Side-chain swaps in an antibody against PrtN

The target is the pyocin activator protein PrtN, which switches on pyocin production in Pseudomonas aeruginosa. The binder is an antibody Fv, numbered sequentially along each chain.

Target sequence: MNDKILINPKTNQEYRDVPPTVAAEYLGVALNYVYEGLKKQTLPIGSAVQSDKGRWSYNIPIDRLKAYASGADISLLTTLLNKLIGSGNTINERTA

Starting binder: VH: EVTLKESGPALVKPTQTLTLTCTFSGFSGSISRIGAGWIRQPPGKALEWLANIFLFDGKHYNPSLKNRLTISKDTSKNQVVLTMTNMDPVDTATYYCARIRYLAFDVWGQGTMVTVSS VL: DIQMTQSPSSLSASVGDRVTITCLASEDINENLAWYQQKPGKAPKLLIYAADTLQSGVPSRFSGSGSGTDYTLTISSLQPEDFATYYCQQLYSNPLTFGGGTKVEIK

Predicted structure:
């Protein structure tokens, strides 16, 4: 499923590294939530790196953004962990 | 090419609930993948943001009004709906809907004037 | 909440004048600022987004600049159709606040 917001208008191709503004719009969150989530490593869609001059740069791989939005990777990982751990442990997962 | 049009009552009594509808025209497809918001402007005053609705039904409300506002999409009619409860004369304003792209309101409806009066 | 202080609140200018409108944010908004033009009785029209990016179809006499908390809209040579009220808006943090507006009038 191709979302038009994820198409770079300059290239007519899907972003590989999604700009933070586009990610915020795609996820439906405030822009500061994306920036702070990347800096604090609380939003698992990519990374933020601070330069020697104190400027931040951001990397949001499109496949990680899509997986986070759908929850598919989390659901699959939870399923695999349950099978590996067996009946002795149950992983509780909040539904969205 | 894309156009938006607000519809709803021109006059509302205090305490009543206002329901406004924004109809999208001039594009192919569903509004399920389109971001939109509502903004109001009292006569002679500045613009005030009310609410946004995004892809995947993410919703944000102006905190000063959050208990009074509900925003939703009716994708079968290509409509975005705003409901505002407990209307008061201070809520008299022109109400606009607008499309969100790149975190800016790039297409606006013409606005609908709502007067709240006994 | 991020407050947007827009100045001046009004100005009078002649066709051909260079016009500068400023918008001061109460905290850093990381260039997530839009400028709108509104004519009497009409809806606002987007001019500039991301502080300096011109919306498609907007004349090149409009430009935006700024960073951090300080932002500017410039009209390099005012035209008759540019007499309007101009608003800035920050889109960094909810609530998405507007400036108070700047009315540009015929001198």
């Amino acid at each position: 499923m191709n979302d038009k917001i994820l198409i770079n208008p300059k290239t007519n191709q899907e972003y590989r590294d999604v700009p933070p503004t586009v990610a915020a719009e795609y996820l439906g969150v405030a822009l500061n939530y994306v920036y702070e989530g990347l800096k604090k490593q609380t939003l698992p869609i990519g990374s933020a790196v601070q330069s020697d001059k104190g400027r931040w740069s951001y990397n949001i791989p499109i496949d990680r953004l899509k997986a986070y939005a759908s929850g598919a990777d989390i659901s699959l990982l939870t399923t695999l962990l349950n099978k590996l751990i067996g009946s002795g442990n149950t992983i509780n997962e909040r539904t969205a | 090419e894309v156009t938006l049009k607000e519809s709803g009552p021109a006059l509302v009594k205090p305490t009543q609930t206002l329901t406004l509808t924004c109809t999208f025209s001039g594009f192919s497809g569903s509004i399920s993948r389109i971001g939109a918001g509502w903004i109001r402007q009292p006569p002679g005053k500045a613009l005030e943001w009310l609410a946004n609705i995004f892809l995947f039904d993410g919703k944000h409300y102006n905190p000063s009004l959050k208990n009074r506002l509900t925003i939703s999409k009716d994708t079968s009619k290509n409509q975005v709906v705003l409901t505002m409860t407990n209307m008061d004369p201070v809520d008299t304003a022109t109400y606009y809907c607008a499309r969100i792209r790149y975190l800016a309101f790039d297409v606006w409806g013409q606005g609908t004037m709502v007067t709240v009066s006994s | 909440d991020i407050q947007m202080t827009q100045s001046p609140s009004s100005l009078s200018a002649s066709v051909g004048d260079r016009v500068t409108i400023t918008c001061l944010a109460s905290e850093d908004i990381n260039e997530n600022l839009a400028w709108y033009q509104q004519k009497p009785g009409k809806a606002p029209k987007l001019l500039i987004y991301a502080a300096d990016t011109l919306q498609s179809g907007v004349p090149s006499r409009f430009s935006g600049s700024g960073s951090g908390t300080d932002y500017t809209l410039t009209i390099s040579s005012l035209q008759p159709e540019d007499f309007a009220t101009y608003y800035c808006q920050q889109l960094y943090s909810n609530p998405l606040t507007f400036g108070g507006g700047t009315k540009v009038e015929i001198k």

The site centres on the target's helices and connecting loop from Thr21 to Tyr35, together with its N-terminal segment and Ala69. Every structure here, and every gain, loss or tie, is estimated by computation rather than measured. Each mutant is made from, and compared with, the best design so far, called the parent sequence.

Mutant 1 combines heavy-chain R101W and light-chain Y92M. The arginine grazes target Lys4, Ile5 and Glu25; the tyrosine rests against target Leu31, Asn32 and Tyr35, with a backbone-to-backbone hydrogen bond to Asn32. Do these swaps hurt binding?

Prediction: Yes, they hurt it, and the parent sequence stays. No reliable pose emerges, so contacts cannot show which swap is responsible.

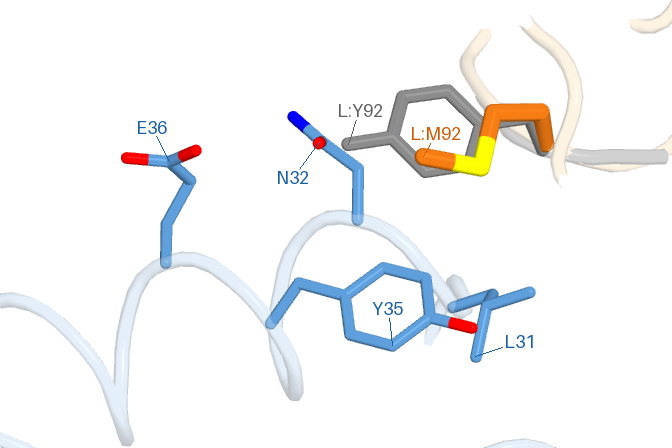
Light-chain Y92M is shown with the old side chain gray, the new one orange, and target Leu31, Asn32 and Tyr35 blue. Each close-up shows one of several predicted models, with close polar atoms joined by dashes; the text follows the consensus of the predictions, so the two can differ.

Mutant 2 carries heavy-chain R33L and H60Y. The arginine touches target Met1 and forms a salt bridge with Asp3; the histidine meets target Val29 and hydrogen-bonds to the Gly28 backbone. Does this pair weaken binding?

Prediction: Yes, it does, and neither swap is kept. The binder cannot be placed with confidence, leaving the cause open.

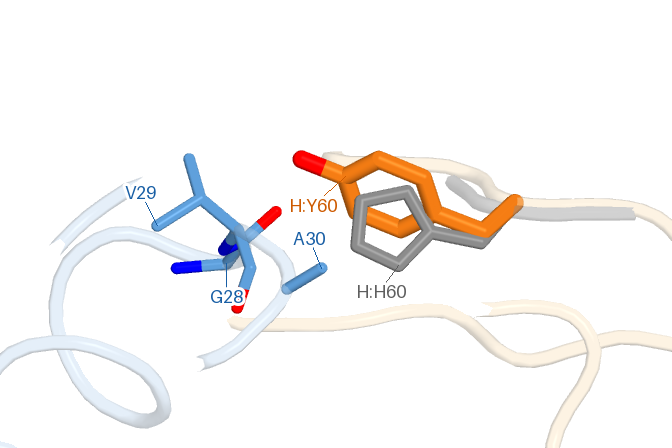
Heavy-chain H60Y is laid onto the earlier pose beside target Gly28, Val29 and Ala30.

Mutant 3 pairs heavy-chain R33D with light-chain Y92L, replacing the arginine bridged to target Asp3 and the tyrosine against target Leu31, Asn32 and Tyr35. Could you tell whether affinity improves?

Prediction: Yes, it improves, and both swaps are carried forward. The aspartate touches and hydrogen-bonds to target Asn2, while the leucine preserves the tyrosine's contacts, backbone bond included. That patch apparently needs no aromatic ring, though neither swap can be credited alone.

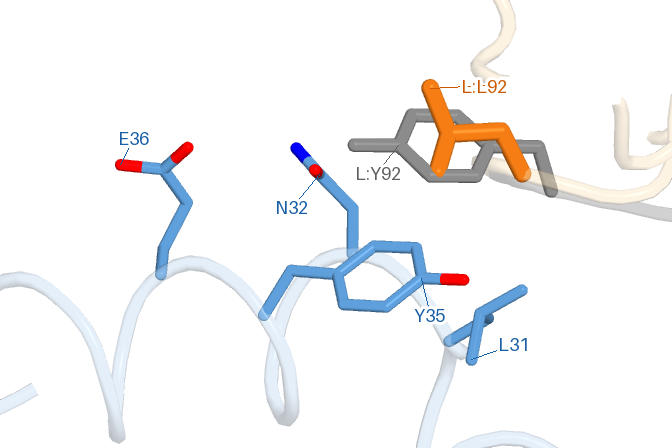
Light-chain Y92L appears with target Leu31, Asn32 and Tyr35.

Mutant 4 makes heavy-chain L103V in CDR-H3, where the leucine nestles among target Thr21, Ala24, Glu25 and Leu31. Does the swap hurt binding?

Prediction: Yes, severely, and the leucine stays. There is no dependable pose to inspect. Valine is also hydrophobic, but it is shorter and branches nearer the backbone, so it may fail to fill the space.

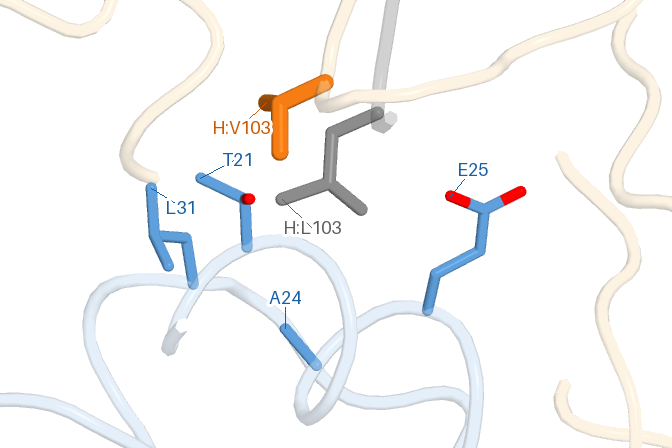
Heavy-chain L103V sits among target Thr21, Ala24, Glu25 and Leu31.

Mutant 5 introduces heavy-chain F56Y and I100K. The phenylalanine lies against target Met1, Tyr26 and Ala69, and the isoleucine just reaches target Glu25. Do the swaps weaken binding?

Prediction: Yes, greatly, and both are dropped. No convincing pose is found. Burying a new hydroxyl or charge could be costly, but the two effects cannot be separated.

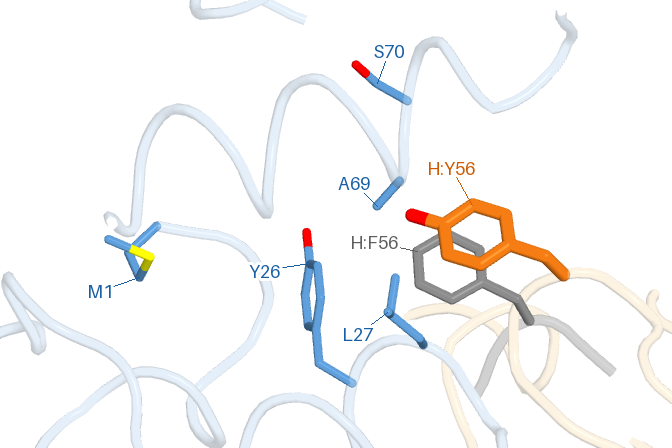
Heavy-chain F56Y is drawn with target Met1, Tyr26 and Ala69.

Mutant 6 makes heavy-chain F56R alone, replacing the same CDR-H2 ring beside target Met1, Tyr26 and Ala69. Would you expect affinity to improve?

Prediction: Yes, it improves, and this becomes the parent sequence. The arginine still lies against target Tyr26 and Ala69 and adds hydrogen bonds to the Tyr26 backbone and side chain. It probably suits this spot because its long stem packs while its tip donates hydrogen bonds.

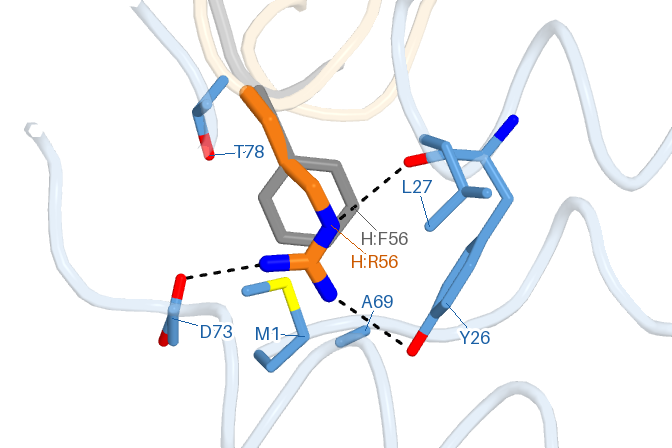
Heavy-chain F56R appears near target Met1, Tyr26 and Ala69, with the old binder laid onto the new pose.

Mutant 7 carries heavy-chain Y102R and L103H. The tyrosine touches target Val22 and hydrogen-bonds to Tyr15; the leucine contacts target Thr21, Ala24, Glu25 and Leu31. Both bond to target Glu25 through their backbones. Does the pair hurt binding?

Prediction: Yes, it hurts, and the parent sequence stands. Both backbone bonds survive, and the histidine adds a bond to target Glu25 but leaves Ala24. The arginine trades target Tyr15 and Val22 for Pro9, and heavy-chain Arg101 loses its bonds to target Ile5 and Glu25. Poorer hydrophobic packing may outweigh the added bond.

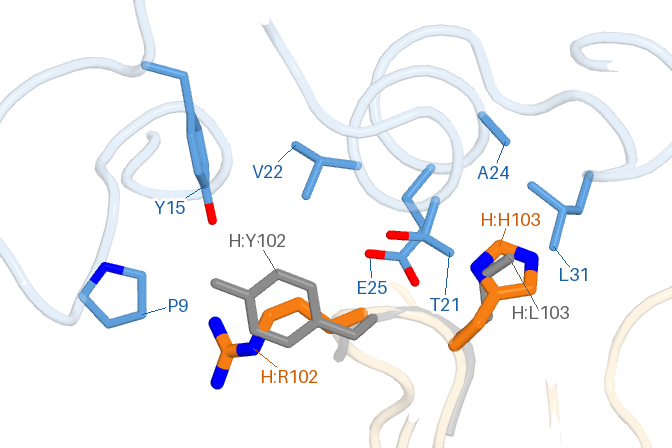
Heavy-chain Y102R and L103H are shown with target Pro9, Tyr15, Val22, Glu25 and Leu31.

Mutant 8 combines heavy-chain H60Y and L103H. The original histidine meets target Gly28 and Val29, and the leucine sits between target Thr21, Ala24, Glu25 and Leu31. Does this combination weaken binding?

Prediction: Yes, it does, and it is set aside. The tyrosine hydrogen-bonds to the target backbone at Gly28 and Ala30, and the new histidine to target Glu25 and the Thr21 backbone. These added bonds do not explain the decline; perhaps they fail to repay the cost of stripping water from polar groups.

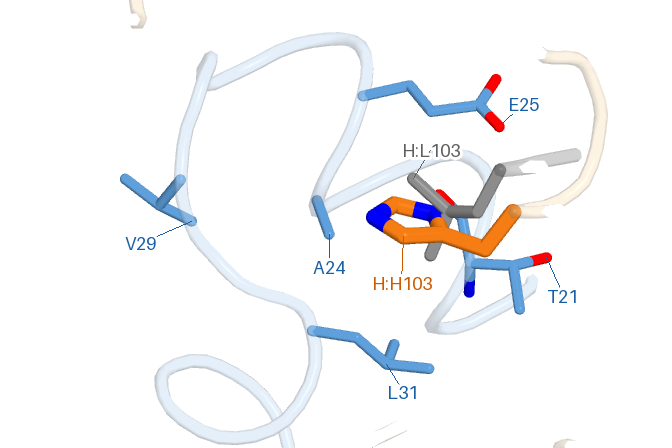
Heavy-chain L103H appears beside target Thr21, Ala24, Glu25 and Leu31.

Mutant 9 joins heavy-chain G58K to light-chain L91Y. The glycine skims target Gly28, and the leucine skims target Leu31. Can you say whether affinity improves?

Prediction: Yes, it improves, and both swaps enter the parent sequence. The lysine settles against target Gly28, the tyrosine still only skims Leu31, and heavy-chain Tyr102 loses its bond to target Tyr15. Added packing at Gly28 is a plausible reason, but the lysine is not tested alone.

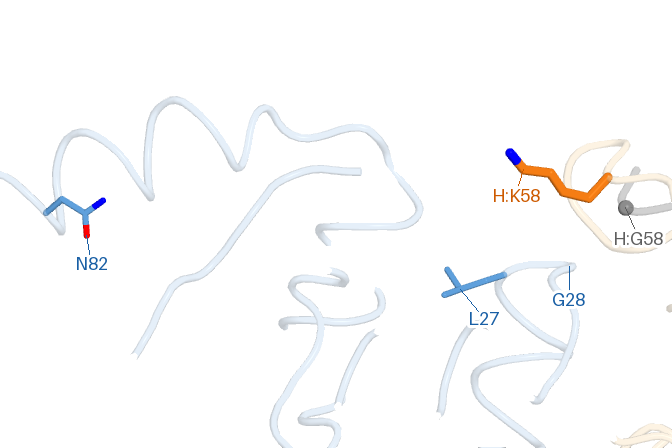
Heavy-chain G58K is drawn with target Leu27, Gly28 and Asn82.

Mutant 10 makes heavy-chain R56F. The arginine now contacts target Met1 and Tyr26 and hydrogen-bonds to the Tyr26 backbone. Does restoring phenylalanine hurt binding?

Prediction: Yes, it hurts, so the arginine remains. The ring touches target Asn2 and Tyr26, and light-chain Tyr91 gains packing against target Leu31. Phenylalanine's side chain cannot hydrogen-bond to the backbone, however, which supports the value of a donor here.

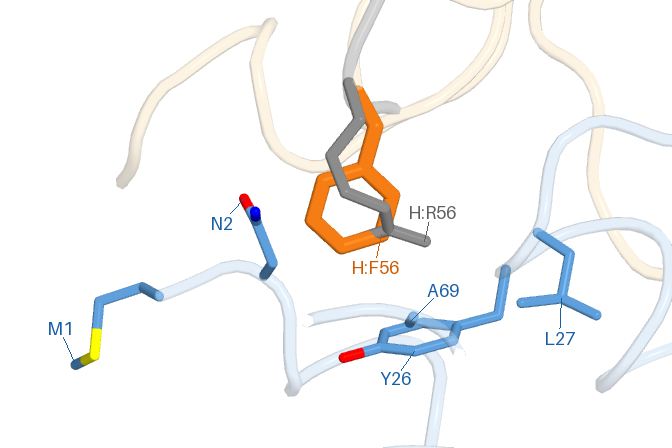
Heavy-chain R56F is shown near target Met1, Asn2 and Tyr26.

Mutant 11 makes light-chain Y91I in CDR-L3, where the tyrosine brushes target Leu31. Does the swap weaken binding?

Prediction: No, binding looks unaffected, and the parent sequence is retained. Isoleucine makes similarly faint contact, suggesting that little depends on the ring. Elsewhere, heavy-chain Tyr102 bonds to target Tyr15 and light-chain Asn32 to target Tyr35, without evident benefit.

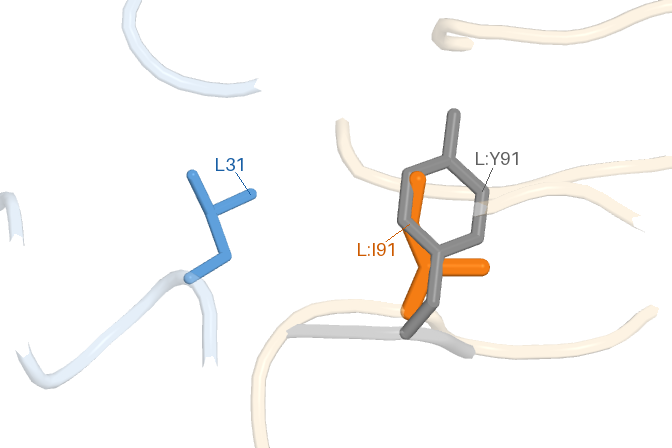
Light-chain Y91I appears beside target Leu31.

Mutant 12 carries heavy-chain K58Q and R101K. The lysine rests on target Gly28; the arginine touches target Ile5, bonds to its backbone and forms a salt bridge with Glu25. Would you expect better affinity?

Prediction: No, affinity is steady, and neither swap is adopted. Glutamine keeps the contact with target Gly28, the new lysine scarcely reaches target Glu25, and light-chain Asn32 gains a bond to target Tyr35. The salt bridge seems dispensable, unless the other changes compensate.

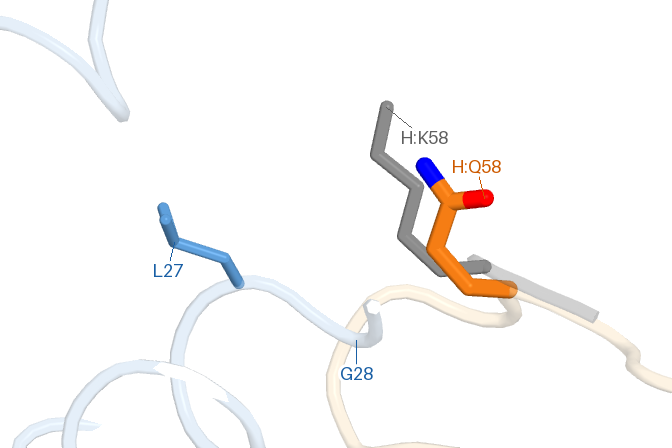
Heavy-chain K58Q is drawn beside target Leu27 and Gly28.

Mutant 13 makes heavy-chain L55F, replacing a CDR-H2 leucine against target Ile5 and Tyr26. Does it hurt binding?

Prediction: Yes, it hurts, and the leucine is kept. The ring contacts target Asp3 and Tyr26 but leaves Ile5. Heavy-chain Arg56 shifts its hydrogen bond from the backbone of target Tyr26 to that of Ala69, and light-chain Tyr91 gains packing against target Leu31. The extra bulk may disturb the loop's fit.

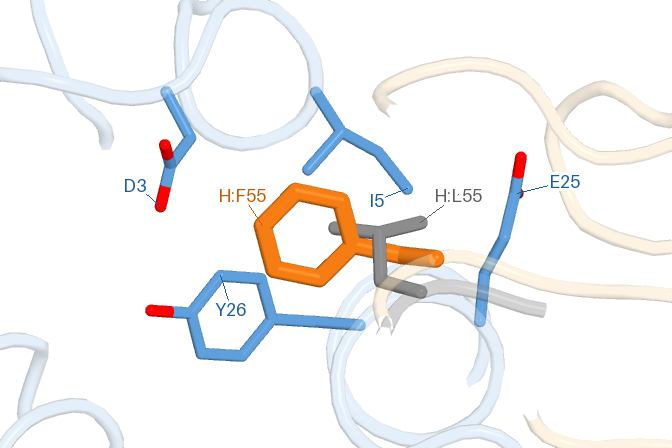
Heavy-chain L55F is shown with target Asp3, Ile5 and Tyr26.

Mutant 14 makes light-chain N32S in CDR-L1, where the asparagine leans on target Leu31. Does this weaken binding?

Prediction: No, it strengthens it, and the serine is carried forward. It only grazes target Leu31 and Tyr35, but light-chain Asn30 now packs against Tyr35 and light-chain Tyr91 against Leu31. A smaller side chain probably lets its neighbours settle closer.

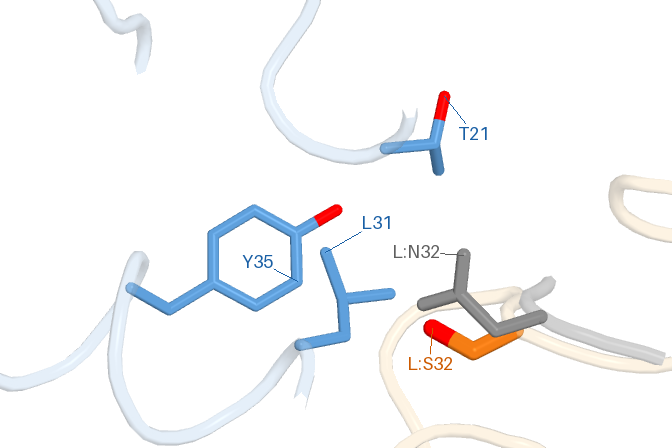
Light-chain N32S appears with target Thr21, Leu31 and Tyr35.

Mutant 15 pairs heavy-chain S28W with light-chain Y91V. The serine has no lasting target contact, and the tyrosine lies against target Leu31. Could you tell whether affinity improves?

Prediction: No, it holds steady, and the parent sequence is unchanged. Tryptophan merely brushes target Met1, as valine does Leu31. Heavy-chain Ile100 gains packing against target Glu25, and heavy-chain Arg101 bonds to the target Ile7 backbone. Both swapped positions may be tolerant, or small effects may cancel.

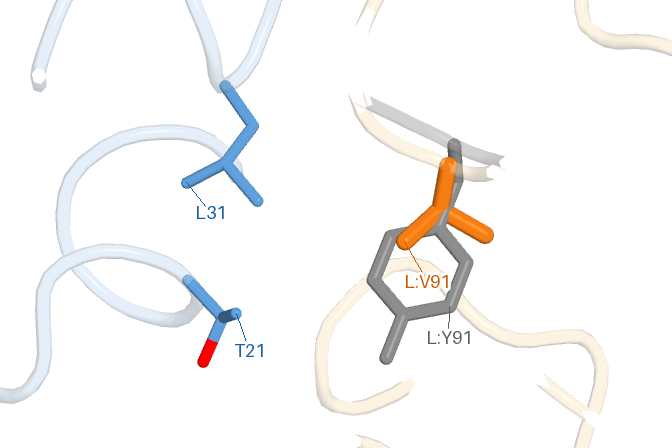
Light-chain Y91V is drawn with target Thr21 and Leu31.

Mutant 16 combines heavy-chain S28D and light-chain L92N. The serine has no regular partner, while the leucine covers target Leu31, Asn32 and Tyr35 and shares a backbone bond with Asn32. Do these swaps hurt binding?

Prediction: Yes, they hurt, and both are discarded. Asparagine holds on to target Asn32 but loses Leu31 and Tyr35. Aspartate hardly reaches target Lys4, and heavy-chain His60 loses its packing against target Val29. Lost hydrophobic contact is a likely cause, although the aspartate may contribute.

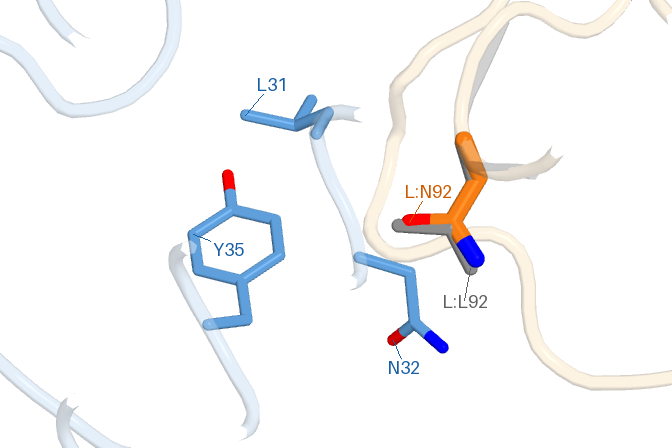
Light-chain L92N appears beside target Leu31, Asn32 and Tyr35.

The best design overall is mutant 14, predicted to bind far better than the start, with a confidently modelled interface. It carries heavy-chain R33D, F56R and G58K, and light-chain N32S, L91Y and Y92L.

Final binder: VH: EVTLKESGPALVKPTQTLTLTCTFSGFSGSISDIGAGWIRQPPGKALEWLANIFLRDKKHYNPSLKNRLTISKDTSKNQVVLTMTNMDPVDTATYYCARIRYLAFDVWGQGTMVTVSS VL: DIQMTQSPSSLSASVGDRVTITCLASEDINESLAWYQQKPGKAPKLLIYAADTLQSGVPSRFSGSGSGTDYTLTISSLQPEDFATYYCQQYLSNPLTFGGGTKVEIK

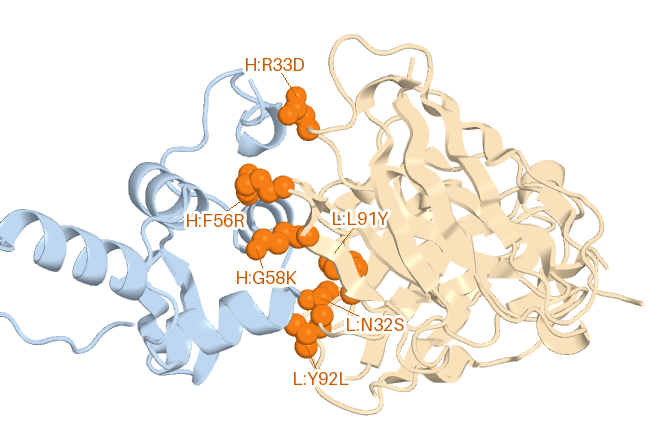
The whole final complex shows the target in pale blue, the binder in pale orange, and side chains that differ from the start as orange spheres.

The predictions favor a binder that packs closely along the target from Thr21 to Tyr35 and hydrogen-bonds to its exposed backbone. Single swaps give the clearest preferences: leucine at heavy-chain 103 against target Thr21, Glu25 and Leu31; leucine at heavy-chain 55 against target Ile5 and Tyr26; a long donor, arginine, at heavy-chain 56 for the target Tyr26 backbone; and a small residue, serine, at light-chain 32.

Paired swaps point less firmly to aspartate at heavy-chain 33 beside target Asn2, lysine or glutamine at heavy-chain 58 over target Gly28, and leucine at light-chain 92 across target Leu31 and Tyr35. They also favor leaving heavy-chain His60, Ile100 and Tyr102 in place. Light-chain 91 appears to accept several hydrophobic side chains.

The predictions argue against shortening heavy-chain Leu103, enlarging heavy-chain Leu55 and, more tentatively, putting polar residues at heavy-chain 103 or light-chain 92. Extra hydrogen bonds alone do not ensure stronger predicted binding to this target.